# Nanobody substitutions at an interface with ribonuclease T

The starting design is a nanobody (VHH) that sits against ribonuclease T from Sphingomonadaceae using all three CDR loops and part of its framework. All structures and binding effects described here are computed rather than measured, and may be mistaken.

Target sequence: MRLKLLMALAALLIGPACAKKDAPSCVVPANLPRPMLEGPTVDQPRRLLPIGGYTLAITWSPEYCASRMSSPKDHARCGGEAGRFGFTLHGLWPDGEGAQWPQYCAPTRLVPDKVVREHFCSTPSPQLIQHEWEKHGTCMAKAPADYFARSGELFAALKFPDMEKMSGRTITAQAFQEAFAAANAGMHADQMRLNVGKQGWMEEVWICLDKSFRPTACPAHQGGAAPESSVRIR

Starting design: QLQLVESGGGLVQAGGSMRLSCAASGTIENYFMGWHRQAPGKQRELVAKIRYDSTYYDDSVKGRFTISRDNTKNTVYLQMNSLKVEDTAVYYCAAIKSPGHGDEYWGQGTQVTVSS

A model of the two together, with the target as the first chain:
């Protein structure tokens, strides 16, 4: 009688926890702000270049939101309504063979609402989804669904170190990169860089990929924190 | 929308020095501020960039060029020493939220001509 109930309860607890990724719980709002079309400008021109590799950029949302809790444009990510976000997908960026990158490679329309909603929980900003498609996706895919399927797949495959245990500590950039790489089979610390802001607060992780989307050593011009730099996790 | 205006270009003899300035219409503190150059018939290339304490220099300018910034004046500088004819180009200031990608703003450029 109670033994069957305990076994069923134990199965429920084990099942969800074992399948869970490091992403927080997320509920897509019924009404999302409609994104605005963007496009190249004189200052942000259309640029066609051969692709030499990719950058997978992920944002540490606790740091992103620290100064943006009341920002209207950041309400979806930072407002708490849809959930509390940890790492989120910023974008998958085709890079050139040198320090330049292609961008705004084709004219666009609004990303279909279905695609925005399907990818909201990894990128909780309809305008960022639109921007990433227009600026980057058009250089590597013919349709937004194909772009976000690829970027979403790469993001979903990532496993994260225990960010809560690191929170409030100061560690080196090298130590964080080693912990991140250890969570991901076949990844090495020199295949990522950390975008670190004022007072050492980590903002993003940039994972360098070759043309086949496999982790590869980051080029020198990628930038990011030096290995010995102090890094803080919000 | 950030506006960037370069100044300080012109003609200089080889071995000479020149300082470029880039004045921004708003705060630059959180941007990667950079200098790019484009020689005739070539692609625009990154010369130097800076964010907080992090700097990068292209190998062709390392030891000769220094990037710096003054956040209170919203201004970025490029000190160019030991100039070579090969440094002749239009130099562009850029403000980029994330290296490689993100919001980016460009100045109109300033011509640097190094004569032998």
């Amino acid at each position: 009688m109670r033994l069957k109930l305990l076994m069923a309860l134990a199965a429920l607890l084990i099942g969800p926890a074992c399948a869970k990724k490091d992403a927080p719980s997320c509920v897509v709002p019924a009404n999302l702000p409609r994104p605005m079309l963007e496009g190249p400008t004189v200052d942000q021109p259309r640029r066609l270049l051969p692709i030499g590799g990719y950058t997978l950029a992920i944002t540490w949302s606790p740091e992103y939101c620290a100064s943006r809790m009341s920002s209207p444009k950041d309400h979806a990510r930072c407002g708490g309504e849809a959930g509390r976000f940890g790492f989120t997908l910023h974008g998958l960026w085709p890079d050139g063979e040198g320090a330049q990158w292609p961008q705004y490679c084709a004219p666009t329309r609004l990303v279909p609402d279905k695609v925005v909603r399907e990818h909201f929980c990894s990128t909780p900003s309809p305008q960022l989804i639109q921007h990433e498609w227009e600026k980057h996706g058009t250089c590597m895919a013919k349709a937004p669904a194909d772009y976000f399927a690829r970027s979403g797949e790469l993001f979903a495959a990532l496993k994260f170190p225990d960010m809560e245990k690191m929170s409030g500590r100061t560690i080196t950039a090298q130590a964080f990169q080693e912990a991140f790489a250890a969570a991901n089979a076949g990844m090495h610390a020199d295949q990522m860089r950390l975008n670190v802001g004022k007072q050492g607060w980590m903002e993003e992780v940039w994972i360098c990929l070759d043309k086949s989307f496999r982790p590869t050593a980051c080029p020198a011009h990628q930038g990011g924190a030096a290995p010995e730099s102090s890094v803080r996790i919000r | 929308q950030l506006q960037l205006v370069e100044s300080g270009g012109g003609l200089v003899q080889a071995g000479g020095s020149m300082r470029l300035s880039c004045a921004a219409s708003g705060t630059i503190e959180n941007y990667f501020m950079g200098w790019h150059r484009q020689a005739p018939g070539k692609q625009r290339e990154l010369v130097a960039k800076i964010r907080y304490d992090s700097t990068y220099y292209d190998d062709s300018v390392k030891g000769r060029f220094t990037i710096s910034r003054d956040n209170t004046k919203n201004t970025v500088y490029l000190q160019m020493n030991s100039l070579k004819v090969e440094d002749t180009a239009v130099y562009y200031c850029a403000a980029i939220k994330s290296p490689g990608h993100g919001d980016e703003y460009w100045g109109q450029g300033t011509q640097v001509t190094v004569s032998s």

Numbering is sequential along each chain, not by an antibody scheme, and residues belong to the binder unless marked as the target's. In CDR1, E29 forms a salt bridge with target K198, and F32 rests on target strand residues N195 and W206. In CDR2, R51 pairs with target E203 and hydrogen-bonds to target N195 and the V196 backbone. Y52 lies over target G197 and K198, while K49 and Y56 meet the target loop around H221. In CDR3, P99 touches target W206, and E104 contacts target Q44 and K135. Framework residues R44, L46 and W106 reach target loops. Each trial is compared with the parent, the best design so far.

Trial 1. E104Y is predicted to bind more weakly than the parent. E104 lies against target Q44 and forms a salt bridge with target K135. A neutral tyrosine cannot keep that charge pair, which may explain the loss, although the variant has no reliable pose.

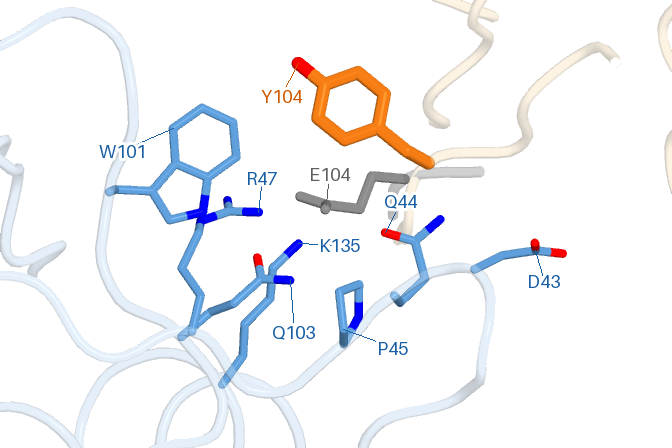
E104Y near target Q44, R47 and K135, with the old side chain in gray, the new one in orange and target residues in blue. Each close-up shows one of several predicted models, with close polar atoms joined by dashes; only those that persist from model to model count as bonds in the text.

Trial 2. F32Q+H101V+D103W gives much weaker predicted binding. It removes the F32 ring from target N195 and W206 and alters two light CDR3 contacts, H101 with target W93 and H136, and D103 with target Q44. The new contacts are uncertain, and no one substitution can be blamed.

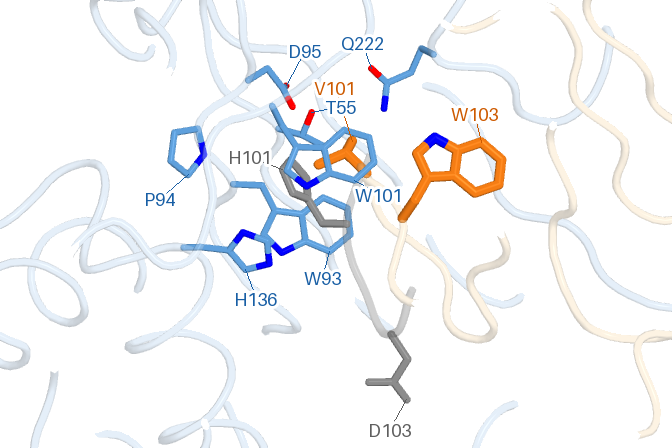
H101V+D103W laid onto the parent's pose, near target W93, D95, W101 and H136.

Trial 3. With H101S, the design is expected to bind more weakly. H101 only grazes target W93 and H136, and the serine variant cannot be placed reliably, so the contacts do not explain the loss.

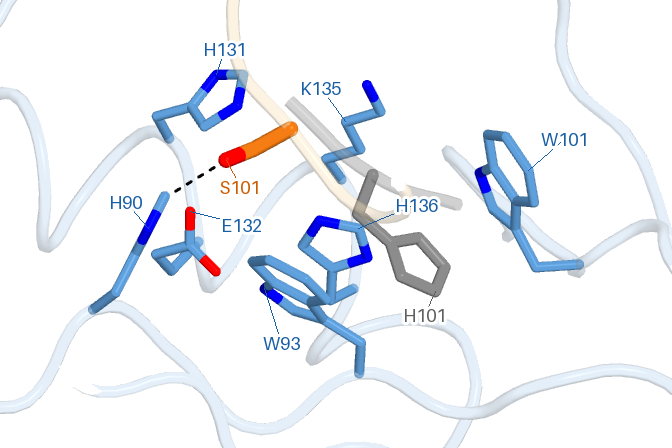
H101S near target H90, W93, W101 and H136.

Trial 4. Y52R weakens predicted binding. The tyrosine covers target G197 and K198, where a glycine leaves the strand open to a flat ring. Arginine, whose placement is unresolved, probably covers this patch less well.

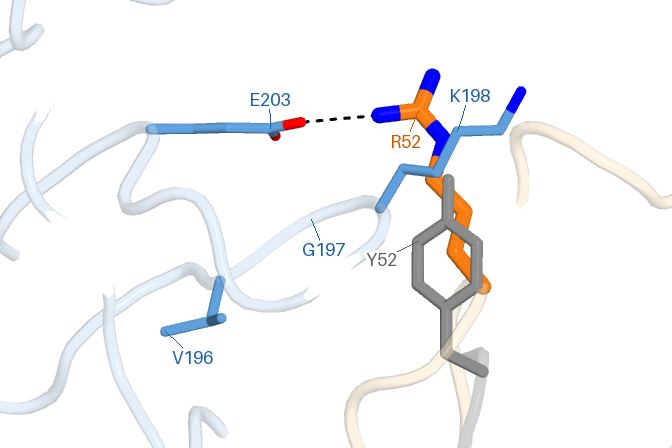
Y52R near target V196, G197, K198 and E203.

Trial 5. P99F+G100K+D103P is predicted to bind more tightly and becomes the parent. Where P99 met only target W206, F99 meets both target W93 and W206. G100 merely brushed target W101, whereas K100 lies along target W93 and forms a salt bridge with target D95. P103 settles against target Q44, and E104 loses its bridge to target K135. Added aromatic contact and a new charge pair plausibly outweigh that loss, but their separate contributions are unknown.

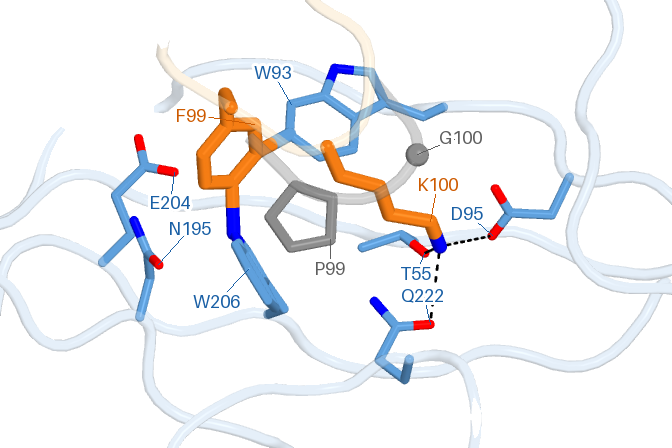
P99F+G100K near target W93, D95 and W206.

Trial 6. R51Q is expected to bind much more weakly. In the parent, R51 hydrogen-bonds to target N195 and pairs with target E203. Glutamine is shorter and uncharged, so it probably cannot serve both partners, and no dependable pose emerges.

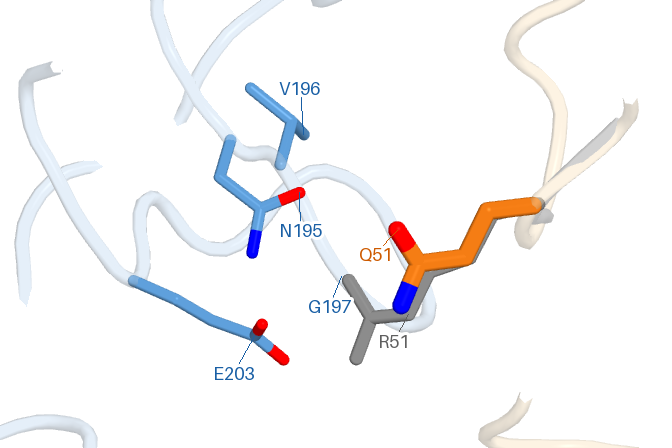
R51Q laid onto the parent's pose, near target N195, V196 and E203.

Trial 7. Y56R+F99N+P103M sharply lowers predicted affinity. The parent sets Y56 against target A220 and H221, F99 against target W93 and W206, and P103 against target Q44. Losing two aromatic rings is a plausible cause, but the effects are inseparable and the new contacts unresolved.

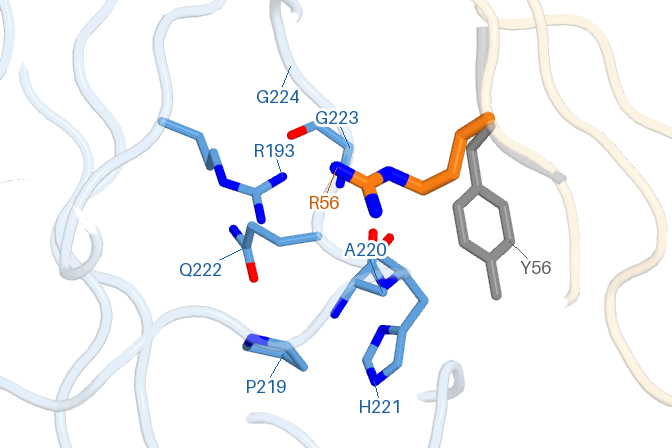
Y56R laid onto the parent's pose, near target A220, H221 and Q222.

Trial 8. For Y52D, the prediction is much weaker binding. Aspartate removes the ring from target G197 and K198 and leaves the pose uncertain, even though it could in principle pair with that lysine. Since both charges fare worse than tyrosine here, packing appears to matter more than charge.

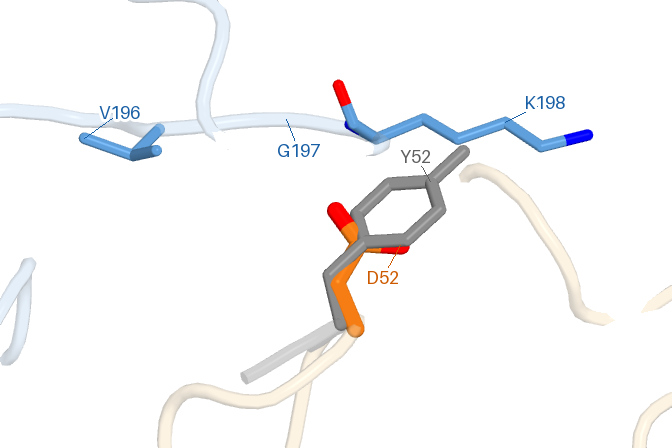
Y52D laid onto the parent's pose, near target V196, G197 and K198.

Trial 9. F99K is predicted to bind far more weakly. F99 rests against target W93 and W206, whose indole rings likely suit a rigid, nonpolar partner better than a flexible, charged one. The lysine's own contacts cannot be assigned.

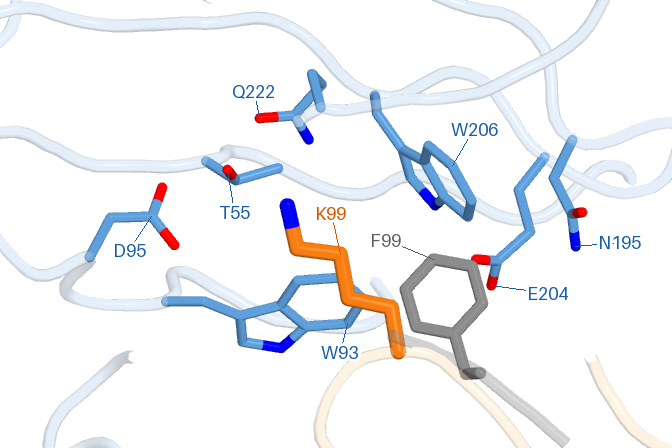
F99K near target W93, D95, E204 and W206.

Trial 10. Y52Q+G102K+Y105L greatly weakens computed binding. G102 sits at the edge of target Q44 and K135, and Y105 skims target D43, while Y52 covers target G197 and K198. The result fits the earlier losses at position 52, but the pose is uncertain and the other substitutions may contribute.

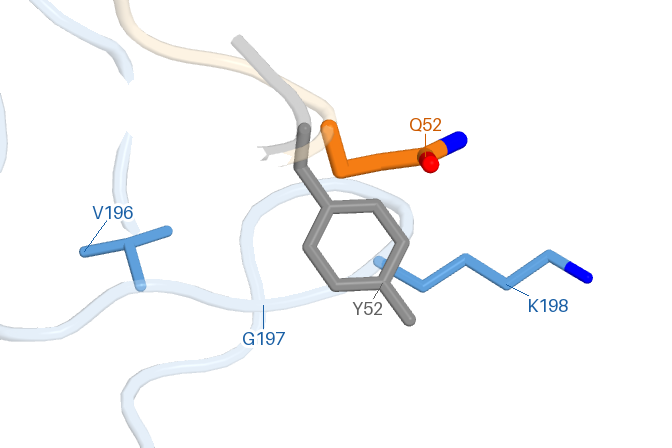
Y52Q laid onto the parent's pose, near target V196, G197 and K198.

Trial 11. With E29Y+N30Y+E104Q, the design is expected to bind much more weakly. In the parent, E29 pairs with target K198, E104 now pairs with target R47, and N30 lightly touches target E203. Removing both acidic groups may account for the drop, though the new contacts are unknown.

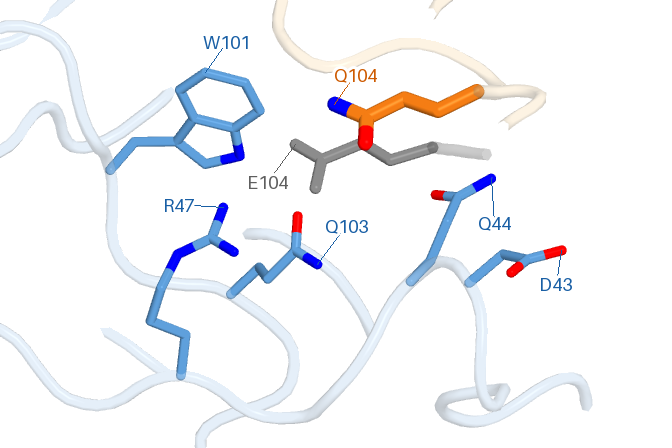
E104Q near target Q44, R47 and W101.

Trial 12. F32I+F99M+H101Y brings a large fall in predicted affinity. F32, F99 and H101 together cover target W93 and W206. The variant has no trustworthy pose and no substitution is isolated, but the result suggests that hydrophobic bulk alone does not satisfy this surface.

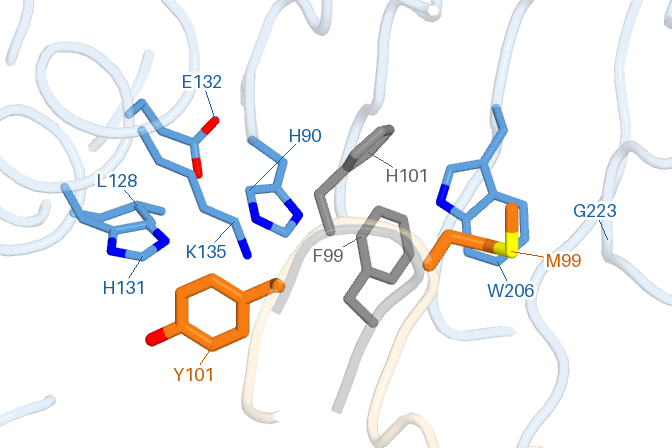
F99M+H101Y near target H90, E132, K135 and W206.

Trial 13. P103E is predicted to bind far more weakly. P103 leans on target Q44, and the glutamate's position is unresolved. That modest contact hardly explains so large a loss. Proline may also hold CDR3 in a useful shape.

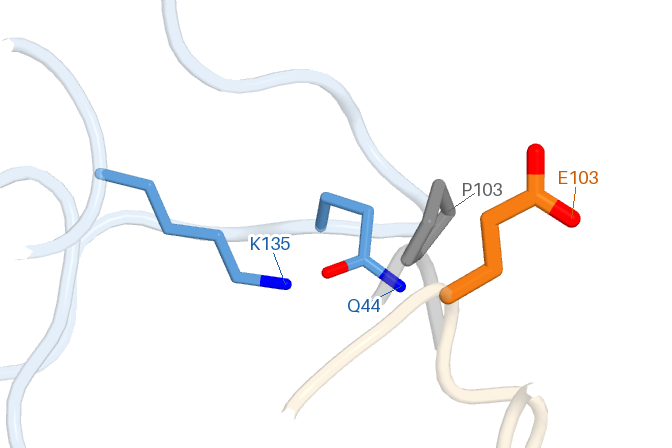
P103E near target Q44 and K135.

Trial 14. F32Y is predicted to bind much more tightly and is carried forward. The ring keeps its contact with target W206, and Y32 also rests on target N195 and hydrogen-bonds to it and to the target G224 backbone. The added hydroxyl seems to satisfy polar groups beside the aromatic patch without sacrificing packing. Elsewhere, I96 gains contact with target W101, K100 meets target W206, and the S98 backbone bonds to target N195.

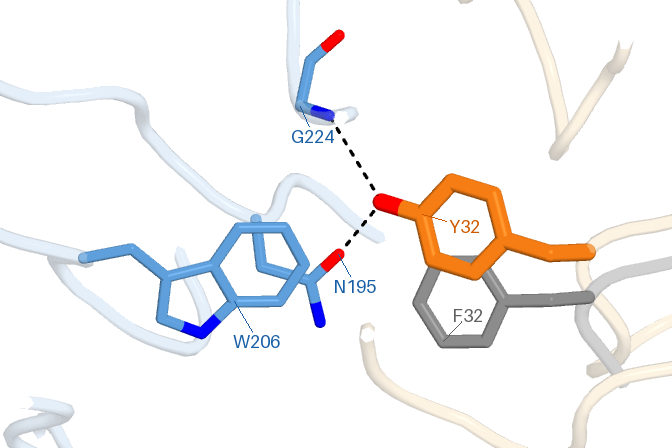
F32Y near target N195, W206 and G224.

Trial 15. H101S, made on the new parent, is expected to bind much more weakly. H101 now nestles among target W93, W101 and H136 and hydrogen-bonds to target D95. Serine keeps a backbone bond to target K135 and finds target H90 and E132, but loses the ring contacts. K100 gains contact with target W93 and W101, while the new I96 and S98 contacts and the bond from Y32 to target G224 disappear. The histidine therefore appears to support the surrounding interface.

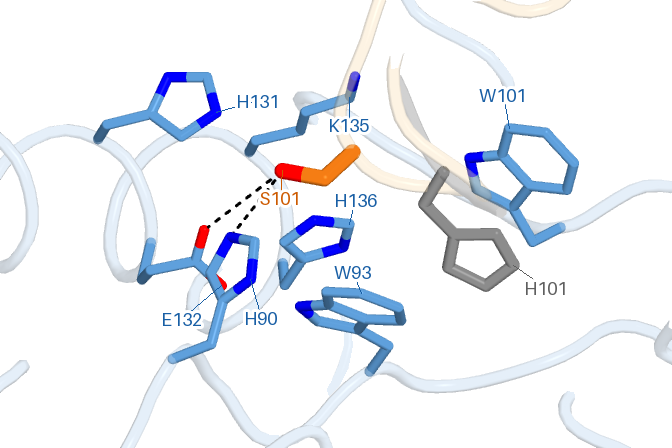
H101S near target H90, W93, E132 and H136.

Trial 16. T55I is predicted to bind more tightly and is kept. Neither side chain at this CDR2 position holds a steady contact with the target. Neighboring S54 gains packing against target G224, so the effect may be indirect, through the shape of the loop.

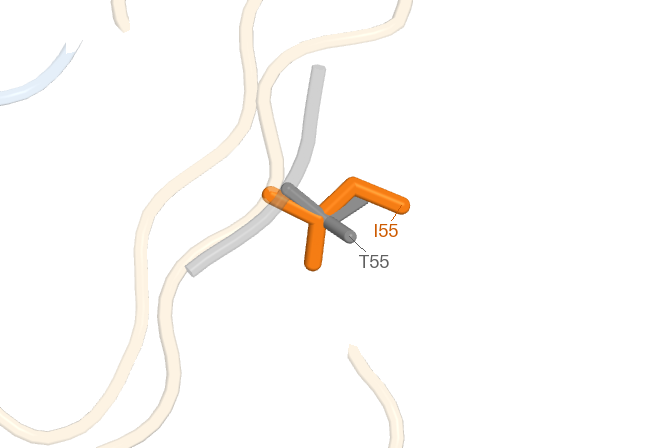
T55I, with no target residue close enough to be drawn.

The best design overall carries F32Y+T55I+P99F+G100K+D103P. It is predicted to bind much more tightly than the starting design, with a confidently modelled interface.

Final design: QLQLVESGGGLVQAGGSMRLSCAASGTIENYYMGWHRQAPGKQRELVAKIRYDSIYYDDSVKGRFTISRDNTKNTVYLQMNSLKVEDTAVYYCAAIKSFKHGPEYWGQGTQVTVSS

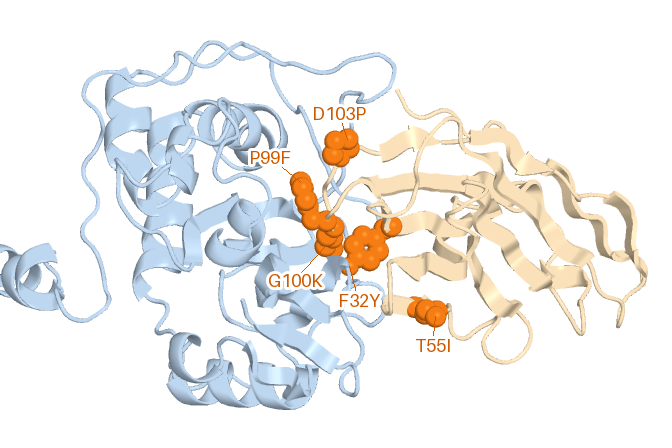
The whole final complex, with the target in pale blue, the binder in pale orange and side chains that differ from the start as orange spheres.

The predictions favor a binder that covers the target's tryptophans with rings and satisfies the polar groups beside them. That means phenylalanine at binder position 99 against target W93 and W206, histidine at 101 among target W93, W101 and H136, and tyrosine at 32 bonding to target N195 and G224. Y52 supplies another ring over target G197 and K198, as Y56 does over target A220 and H221, although Y56 is tested only in combination.

Around these rings, the predictions favor complementary charges, most clearly R51 with target E203. E104 with target R47, K100 with target D95 and E29 with target K198 follow the same pattern, though the last two are never varied alone. Proline at 103 and isoleucine at 55 are also favored, possibly for loop shape. The changes to avoid are charged residues at binder positions 52 and 99, serine at 101, glutamate at 103, and loss of the charge at 51 or 104.